Biochemist: Which surface of the target does this nanobody cover? The target is a DUF2622 domain-containing protein from Enterobacteriaceae.

Target sequence: MTQFIARVEMYGANSEDYENLHECLQSVGYTRTITSDDGRRLKLPDATYFLNSSSIDQPETVATQVQQIAQSIRNSAVFVCRFDSWYGYLHDA

Starting nanobody: QLQLVESGGGLVQAGGSMRLSCAASRNVYDILMGWHRQAPGKQRELVAKIIVKVTSYADSVKGRFTISRDNTKNTVYLQMNSLKVEDTAVYYCAAAETVNEWDYWGQGTQVTVSS

In silico complex, binder last:
Amino acid sequence: MTQFIARVEMYGANSEDYENLHECLQSVGYTRTITSDDGRRLKLPDATYFLNSSSIDQPETVATQVQQIAQSIRNSAVFVCRFDSWYGYLHDA
Amino acid sequence: QLQLVESGGGLVQAGGSMRLSCAASRNVYDILMGWHRQAPGKQRELVAKIIVKVTSYADSVKGRFTISRDNTKNTVYLQMNSLKVEDTAVYYCAAAETVNEWDYWGQGTQVTVSS
């Protein structure tokens, strides 16, 4: 399993546009939460998405998918990292 | 590695309707799919696109054309209503796996709208 974080900014977008983005990304396996080692489900910052994939192993693949979805809604910027470890100060989901 | 085959084109009278089909060789839910058209002597233009649940349309076809997808058949459709003579063109199905590029194309299907 390979872990990715994606951050999206949609320019000029309203709340409906972001809800559409969340719904579309959720339907293809992204979440707006991440689970800590002690089992707590934590909310990621705005327009930040987690993917745990058994088949995707390159950040370019994730970035292309996320960009194509987001850009179909609004002009967008997308940043993706593959990671092994993380740390954050996040609230319970 | 993605094959696209259009069907459904032909001759139709102005004001009529027609549905085009684009059969894909695999699931295309999360792939940006589009219908393009090229009229004689004109540049190819995008008329409609779909990815996941998001659709968008060229201004010239809004309210008359509808793009949709049947995921069980790996097929994308273009429903064309209230057809006009200026809609006469070769219609192409395309898919994009690369940012800002349409990577895969069908061979096209002719639509002719007679007055």

Structural biologist: It covers a helical surface with both polar and hydrophobic side chains. The structures are model-generated and every effect on binding is predicted from them, not measured. Numbering is sequential along each chain, without an antibody scheme.

In the binder's CDR1 loop, Tyr29 hydrogen-bonds to target Ser27 and rests against it and Val28, while Asp30 hydrogen-bonds to target Gln65. In CDR2, Ile51 lies against target Gln68 and Ile69, Val52 against Cys24 and Ile69, and Val54 against Ser72 and Ile73. In CDR3, the Ala96 backbone hydrogen-bonds to target Gln68, and Val99 meets target Thr64 and Gln67.

Biochemist: What happens in the first trial, Ile51Leu in the binder?

Structural biologist: It is a large predicted loss. Isoleucine sits against target Gln68 and Ile69, but with leucine the model cannot place the binder reliably. The two are equal in size and similarly hydrophobic, which suggests that the position of the branch matters.

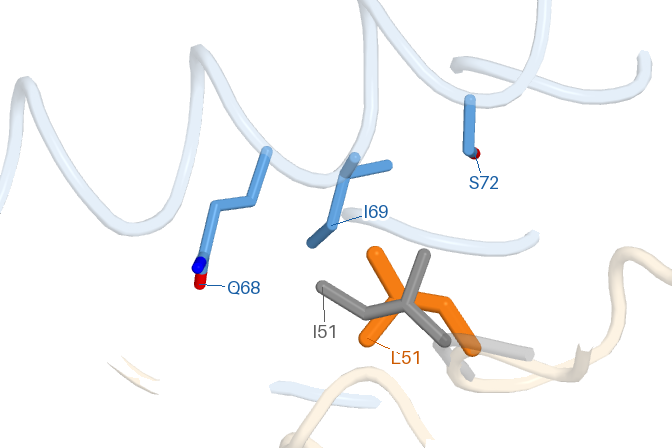
Ile51Leu beside target Gln68, Ile69 and Ser72, with the old side chain gray, the new one orange and target residues blue. Each close-up shows one of several predicted models, with close polar atoms joined by dashes; some don't hold up in repeat predictions, and the text doesn't count them.

Biochemist: And Val54Asn, further along CDR2?

Structural biologist: That scores far above the start. Valine's packing against target Ser72 and Ile73 gives way to hydrogen bonds with Asn20 and Ser72. An amide can both donate and accept, which probably suits these polar partners. Binder Lys53 also gains contact with target Asn20 and a salt bridge to Glu23, and binder Asp30 now meets target Val28. This becomes the working design, the basis for further edits and comparisons.

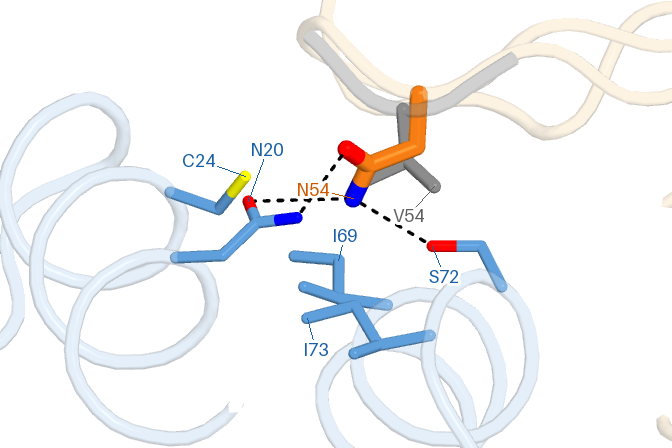
Val54Asn with target Asn20, Cys24, Ile69, Ser72 and Ile73.

Biochemist: What about Lys53Asn together with Thr98Leu?

Structural biologist: The pair is predicted to weaken binding greatly. Lysine lies along target Asn20 and Cys24 and pairs with Glu23, whereas the shorter, neutral asparagine only grazes Cys24. In CDR3, either residue at 98 just brushes target Thr64 and Gln68. The lost salt bridge is a plausible cause, but this trial cannot separate the edits.

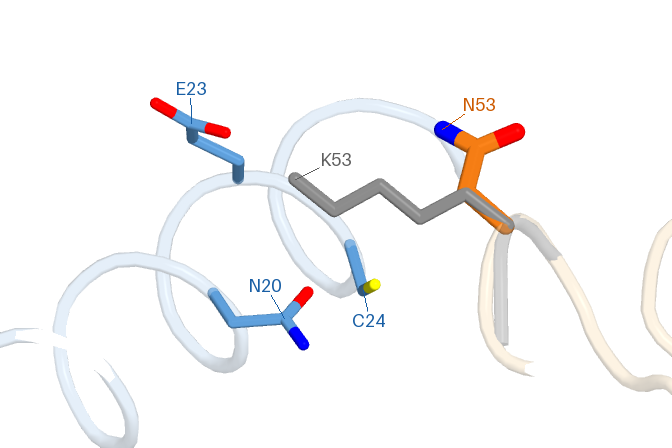
Lys53Asn with target Asn20, Glu23 and Cys24.

Biochemist: How does Ala96Ser fare in CDR3?

Structural biologist: It is more likely to bind, by the model. Alanine can hydrogen-bond to target Gln68 only through its backbone, while serine offers a hydroxyl, apparently a good partner for that amide. Binder Leu32 also settles against Gln68. Ser96 joins Asn54 in the working design.

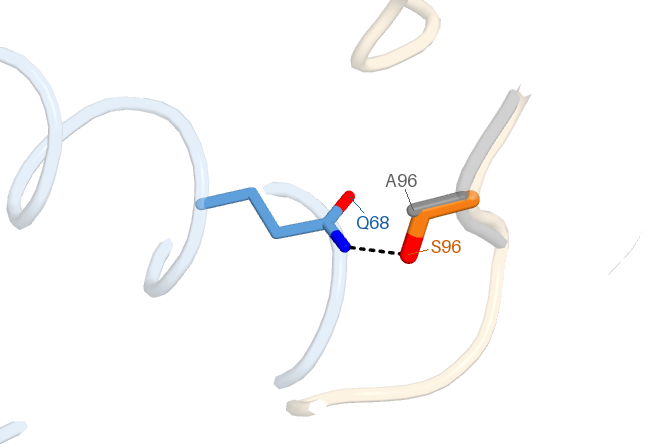
Ala96Ser beside target Gln68.

Biochemist: What does an aromatic ring do in CDR2, with Ile51Tyr?

Structural biologist: It scores far below the working design. Isoleucine's fit against target Gln68 and Ile69 is replaced by an uncertain binding arrangement. The ring may be too bulky, though there are no dependable new contacts to confirm that.

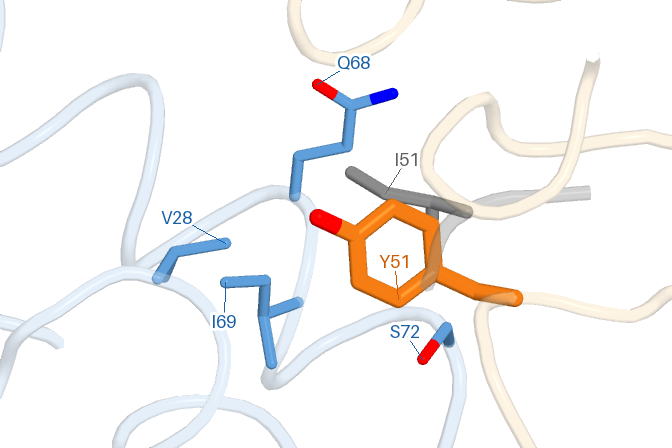
Ile51Tyr with target Val28, Gln68, Ile69 and Ser72.

Biochemist: And the same side chain in CDR3, Ser96Tyr?

Structural biologist: A large predicted loss follows. Tyrosine leans on target Gln68, but the hydrogen bond reverts to the binder's backbone, and binder Val99 loses its contact with target Gln67. I infer that the ring cannot put its hydroxyl where serine does, and may displace the loop.

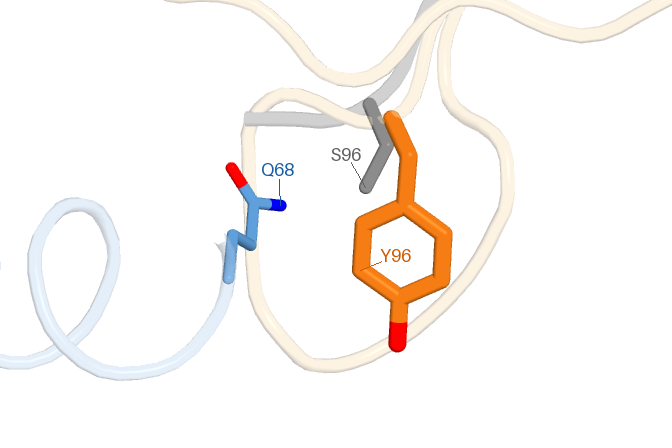
Ser96Tyr beside target Gln68.

Biochemist: What comes of combining Glu97Asn and Thr98Ile?

Structural biologist: That variant is less likely to bind, by the model. Before and after, binder position 97 only skims target Thr64, and 98 skims Thr64 and Gln68. A charge and a hydroxyl are removed, but the contacts do not explain the drop.

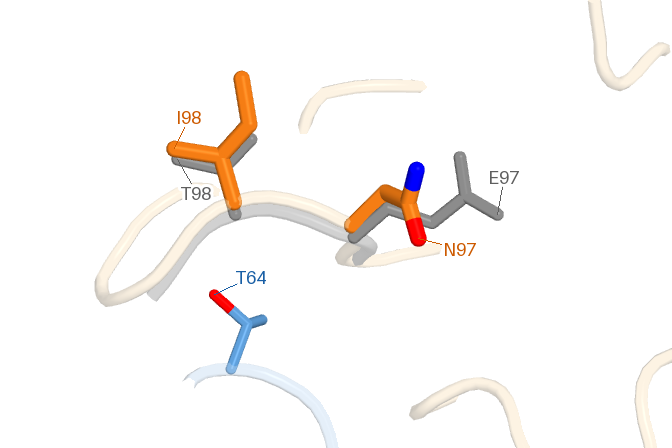
Glu97Asn and Thr98Ile near target Thr64.

Biochemist: How about Ser56Asn with Glu97Phe?

Structural biologist: Together they give a predicted gain, and both enter the working design. In CDR2, Ser56 has no consistent partner, while the longer asparagine hydrogen-bonds to the backbone of target Ser72. Binder Phe97 stays marginal, like the glutamate, brushing target Thr64 and now Gln68. The new bond is an appealing explanation, but neither edit is tested alone.

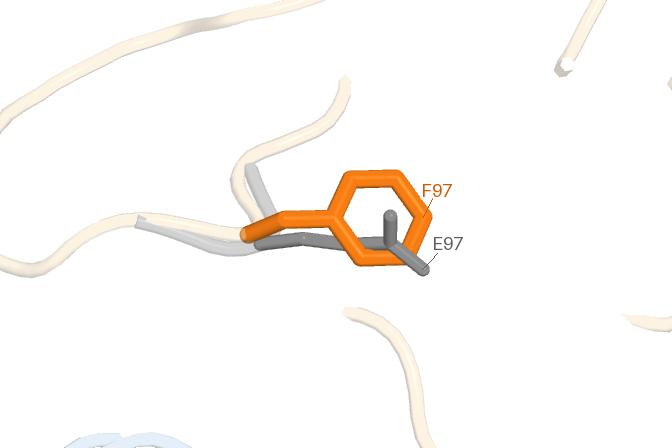
Glu97Phe, with no target residue close enough to be drawn.

Biochemist: What happens with Ile51Val and Val52Ala together?

Structural biologist: The design becomes much less likely to bind, by the model. The original pair covers target Cys24, Gln68 and Ile69, and the trimmed pair yields no trustworthy placement. Smaller side chains may leave the patch around Ile69 underfilled, though I cannot apportion the loss between them.

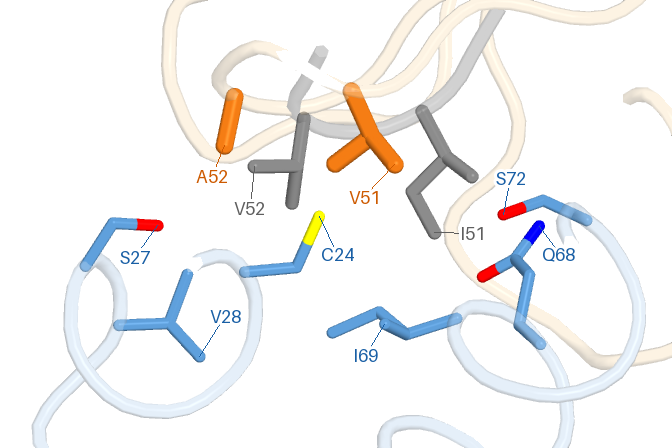
Ile51Val and Val52Ala with target Cys24, Ser27, Val28, Gln68, Ile69 and Ser72.

Biochemist: And Thr98Ser by itself?

Structural biologist: Predicted binding is essentially unchanged. Threonine makes glancing contact with target Thr64 and Gln68, and with serine the binder backbone hydrogen-bonds to Gln68. An added bond evidently need not bring a net benefit. The working design keeps Thr98.

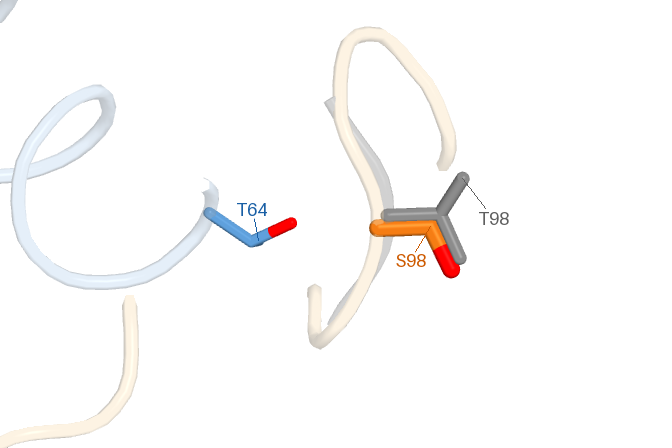
Thr98Ser near target Thr64.

Biochemist: What does the model make of Ile51Asn?

Structural biologist: That edit is predicted to weaken binding sharply. Where isoleucine rests on target Gln68 and Ile69, asparagine leaves the complex poorly defined. Burying an amide against hydrocarbon costs it its bonds to water, which may contribute. Given the leucine and tyrosine results, the site seems to need isoleucine's shape as well as its hydrophobicity.

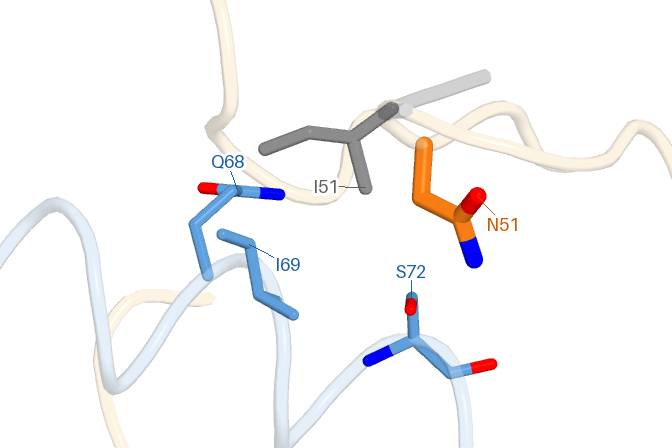
Ile51Asn with target Gln68, Ile69 and Ser72.

Biochemist: How does Ser96Gly compare with the working design?

Structural biologist: It scores below it. Glycine holds target Gln68 through a backbone hydrogen bond, as alanine and tyrosine do. All three trail serine, which supports the idea that a small side chain with a well-placed hydroxyl is useful here. Glycine may also loosen the loop.

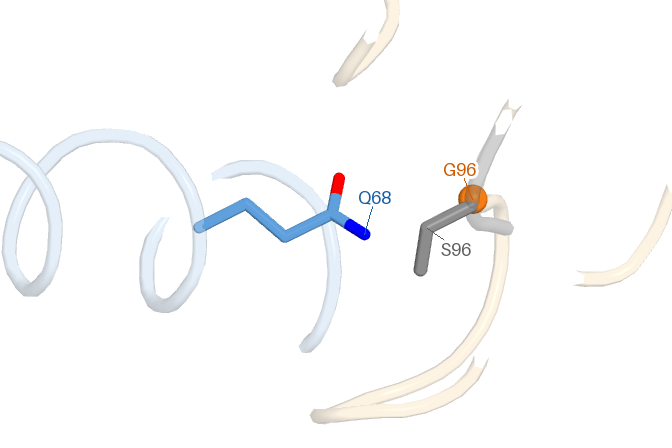
Ser96Gly beside target Gln68.

Biochemist: What about Asn54Ser paired with Thr98Ser?

Structural biologist: The predicted loss is large. Binder Ser54 bonds to the side chain and backbone of target Ser72 but does not reach Asn20. Binder Lys53 loses its hold on target Asn20 and Glu23, and binder Asp30 its bond to Gln65. The Ser98 backbone again bonds to target Gln68. Since Thr98Ser alone is neutral in this design, Asn54Ser is the likely cause, perhaps because serine is too short to bridge Asn20 and Ser72.

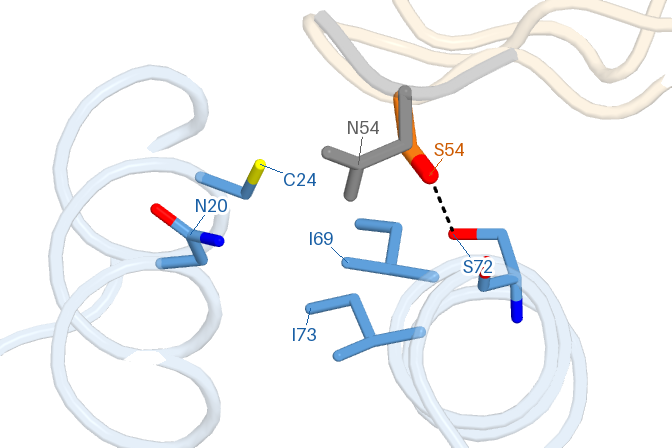
Asn54Ser with target Asn20, Cys24, Ile69, Ser72 and Ile73.

Biochemist: And a charge in CDR2, with Val52Glu?

Structural biologist: By the model, that design is far less likely to bind. Valine nestles against target Cys24 and Ile69, while the glutamate variant finds no convincing position. A carboxylate would probably have to shed water there with no positive partner to compensate.

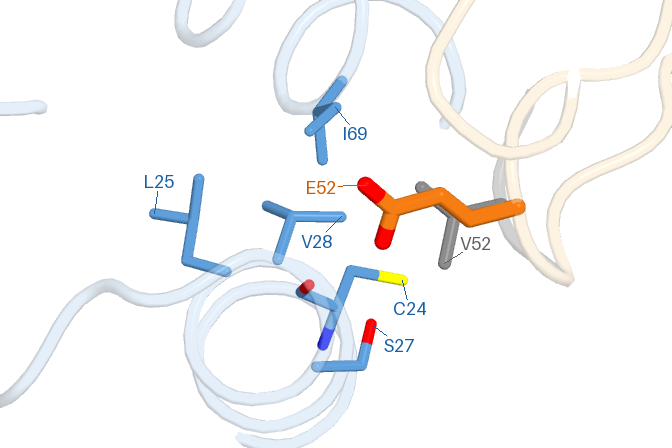
Val52Glu laid onto the earlier design's pose, with target Cys24, Leu25, Ser27, Val28 and Ile69.

Biochemist: What does Lys53Thr do on its own?

Structural biologist: It is predicted to weaken binding. Threonine hardly reaches target Asn20 and Cys24, where lysine packs, and the salt bridge to Glu23 disappears. This single edit suggests that lysine's length, its charge or both are contributing.

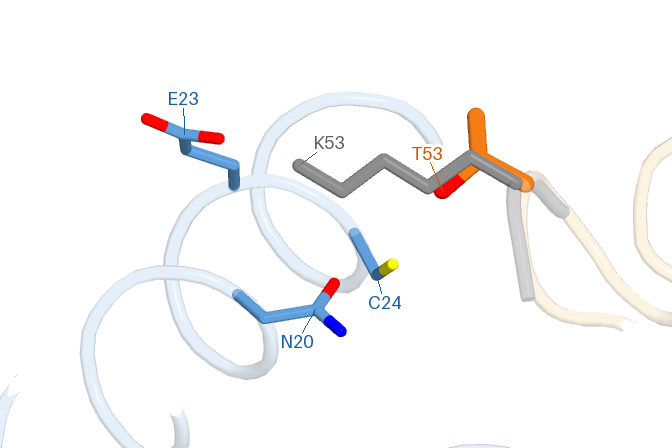
Lys53Thr with target Asn20, Glu23 and Cys24.

Biochemist: And a larger residue there, Lys53Tyr?

Structural biologist: That also scores below the working design. The ring lies against target Glu23, Cys24 and Ser27, but gives up the Asn20 contact and the salt bridge. Packing alone apparently does not replace the charge pair, which is absent with every substitute tried here.

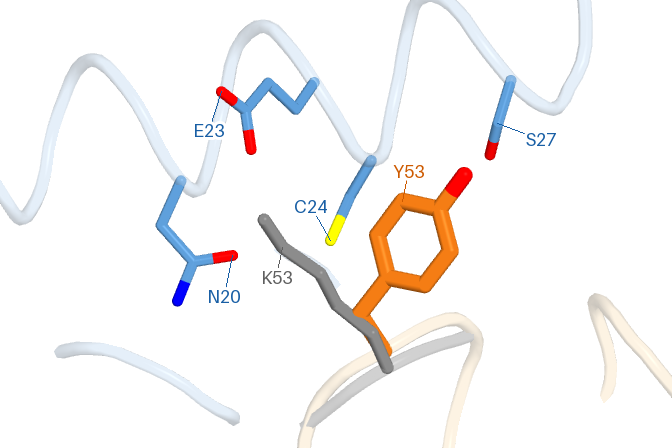
Lys53Tyr with target Asn20, Glu23, Cys24 and Ser27.

Biochemist: How does Asn56Tyr turn out?

Structural biologist: It is a predicted loss. Asparagine's hydrogen bond to the backbone of target Ser72 goes, and tyrosine finds no lasting contact in its place. That fits a useful role for the amide, without settling whether binder Phe97 also helps.

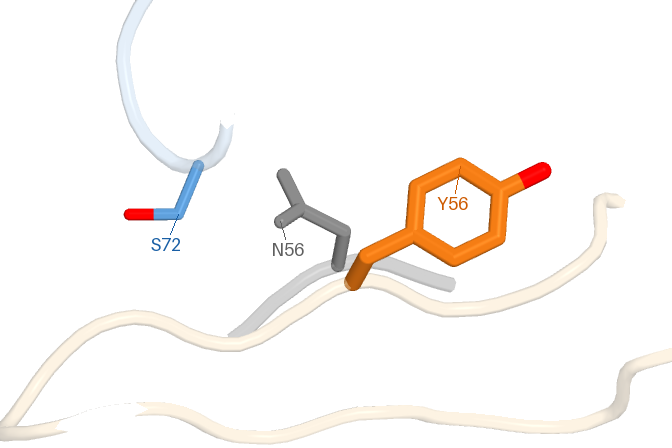
Asn56Tyr beside target Ser72.

Biochemist: Which design ranks highest overall?

Structural biologist: The working design carrying Val54Asn, Ser56Asn, Ala96Ser and Glu97Phe. It scores far above the start, and its interface is predicted with confidence.

Final sequence: QLQLVESGGGLVQAGGSMRLSCAASRNVYDILMGWHRQAPGKQRELVAKIIVKNTNYADSVKGRFTISRDNTKNTVYLQMNSLKVEDTAVYYCAASFTVNEWDYWGQGTQVTVSS

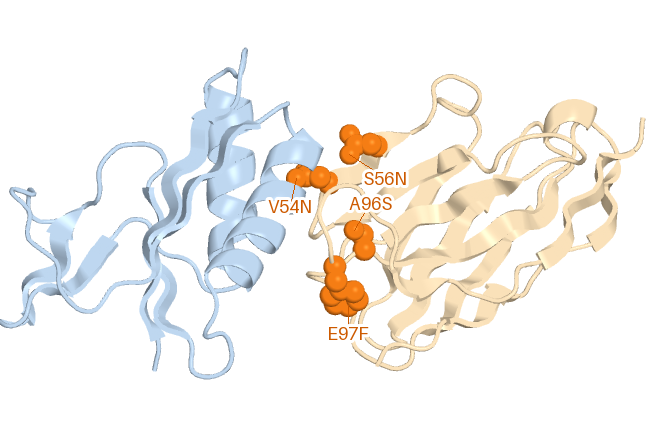
The whole final complex, with the target pale blue, the binder pale orange and the side chains that differ from the start as orange spheres.

Biochemist: So what does this target want from a binder?

Structural biologist: The predictions favor a closely fitted hydrophobic center with polar contacts around it. In CDR2, that means the beta-branched Ile51 and Val52 over target Cys24, Gln68 and Ile69. Beside them, the model prefers a long, positive Lys53 for target Glu23, an amide at 54 to span target Asn20 and Ser72, and another at 56 to reach the Ser72 backbone. In CDR3, it prefers the small hydroxyl of Ser96 for target Gln68.

Binder Tyr29, Asp30, Leu32 and Val99 complete the modelled interface, though no trial tests alternatives to them. Binder positions 97 and 98 sit at the fringe, where contacts are a poor guide to the outcome.

The predictions argue against reshaping or shrinking the pair at 51 and 52, or making it polar or charged. They also disfavor removing the charge at 53, shortening the side chain at 54, putting tyrosine at 56 or 96, and stripping 96 of its hydroxyl.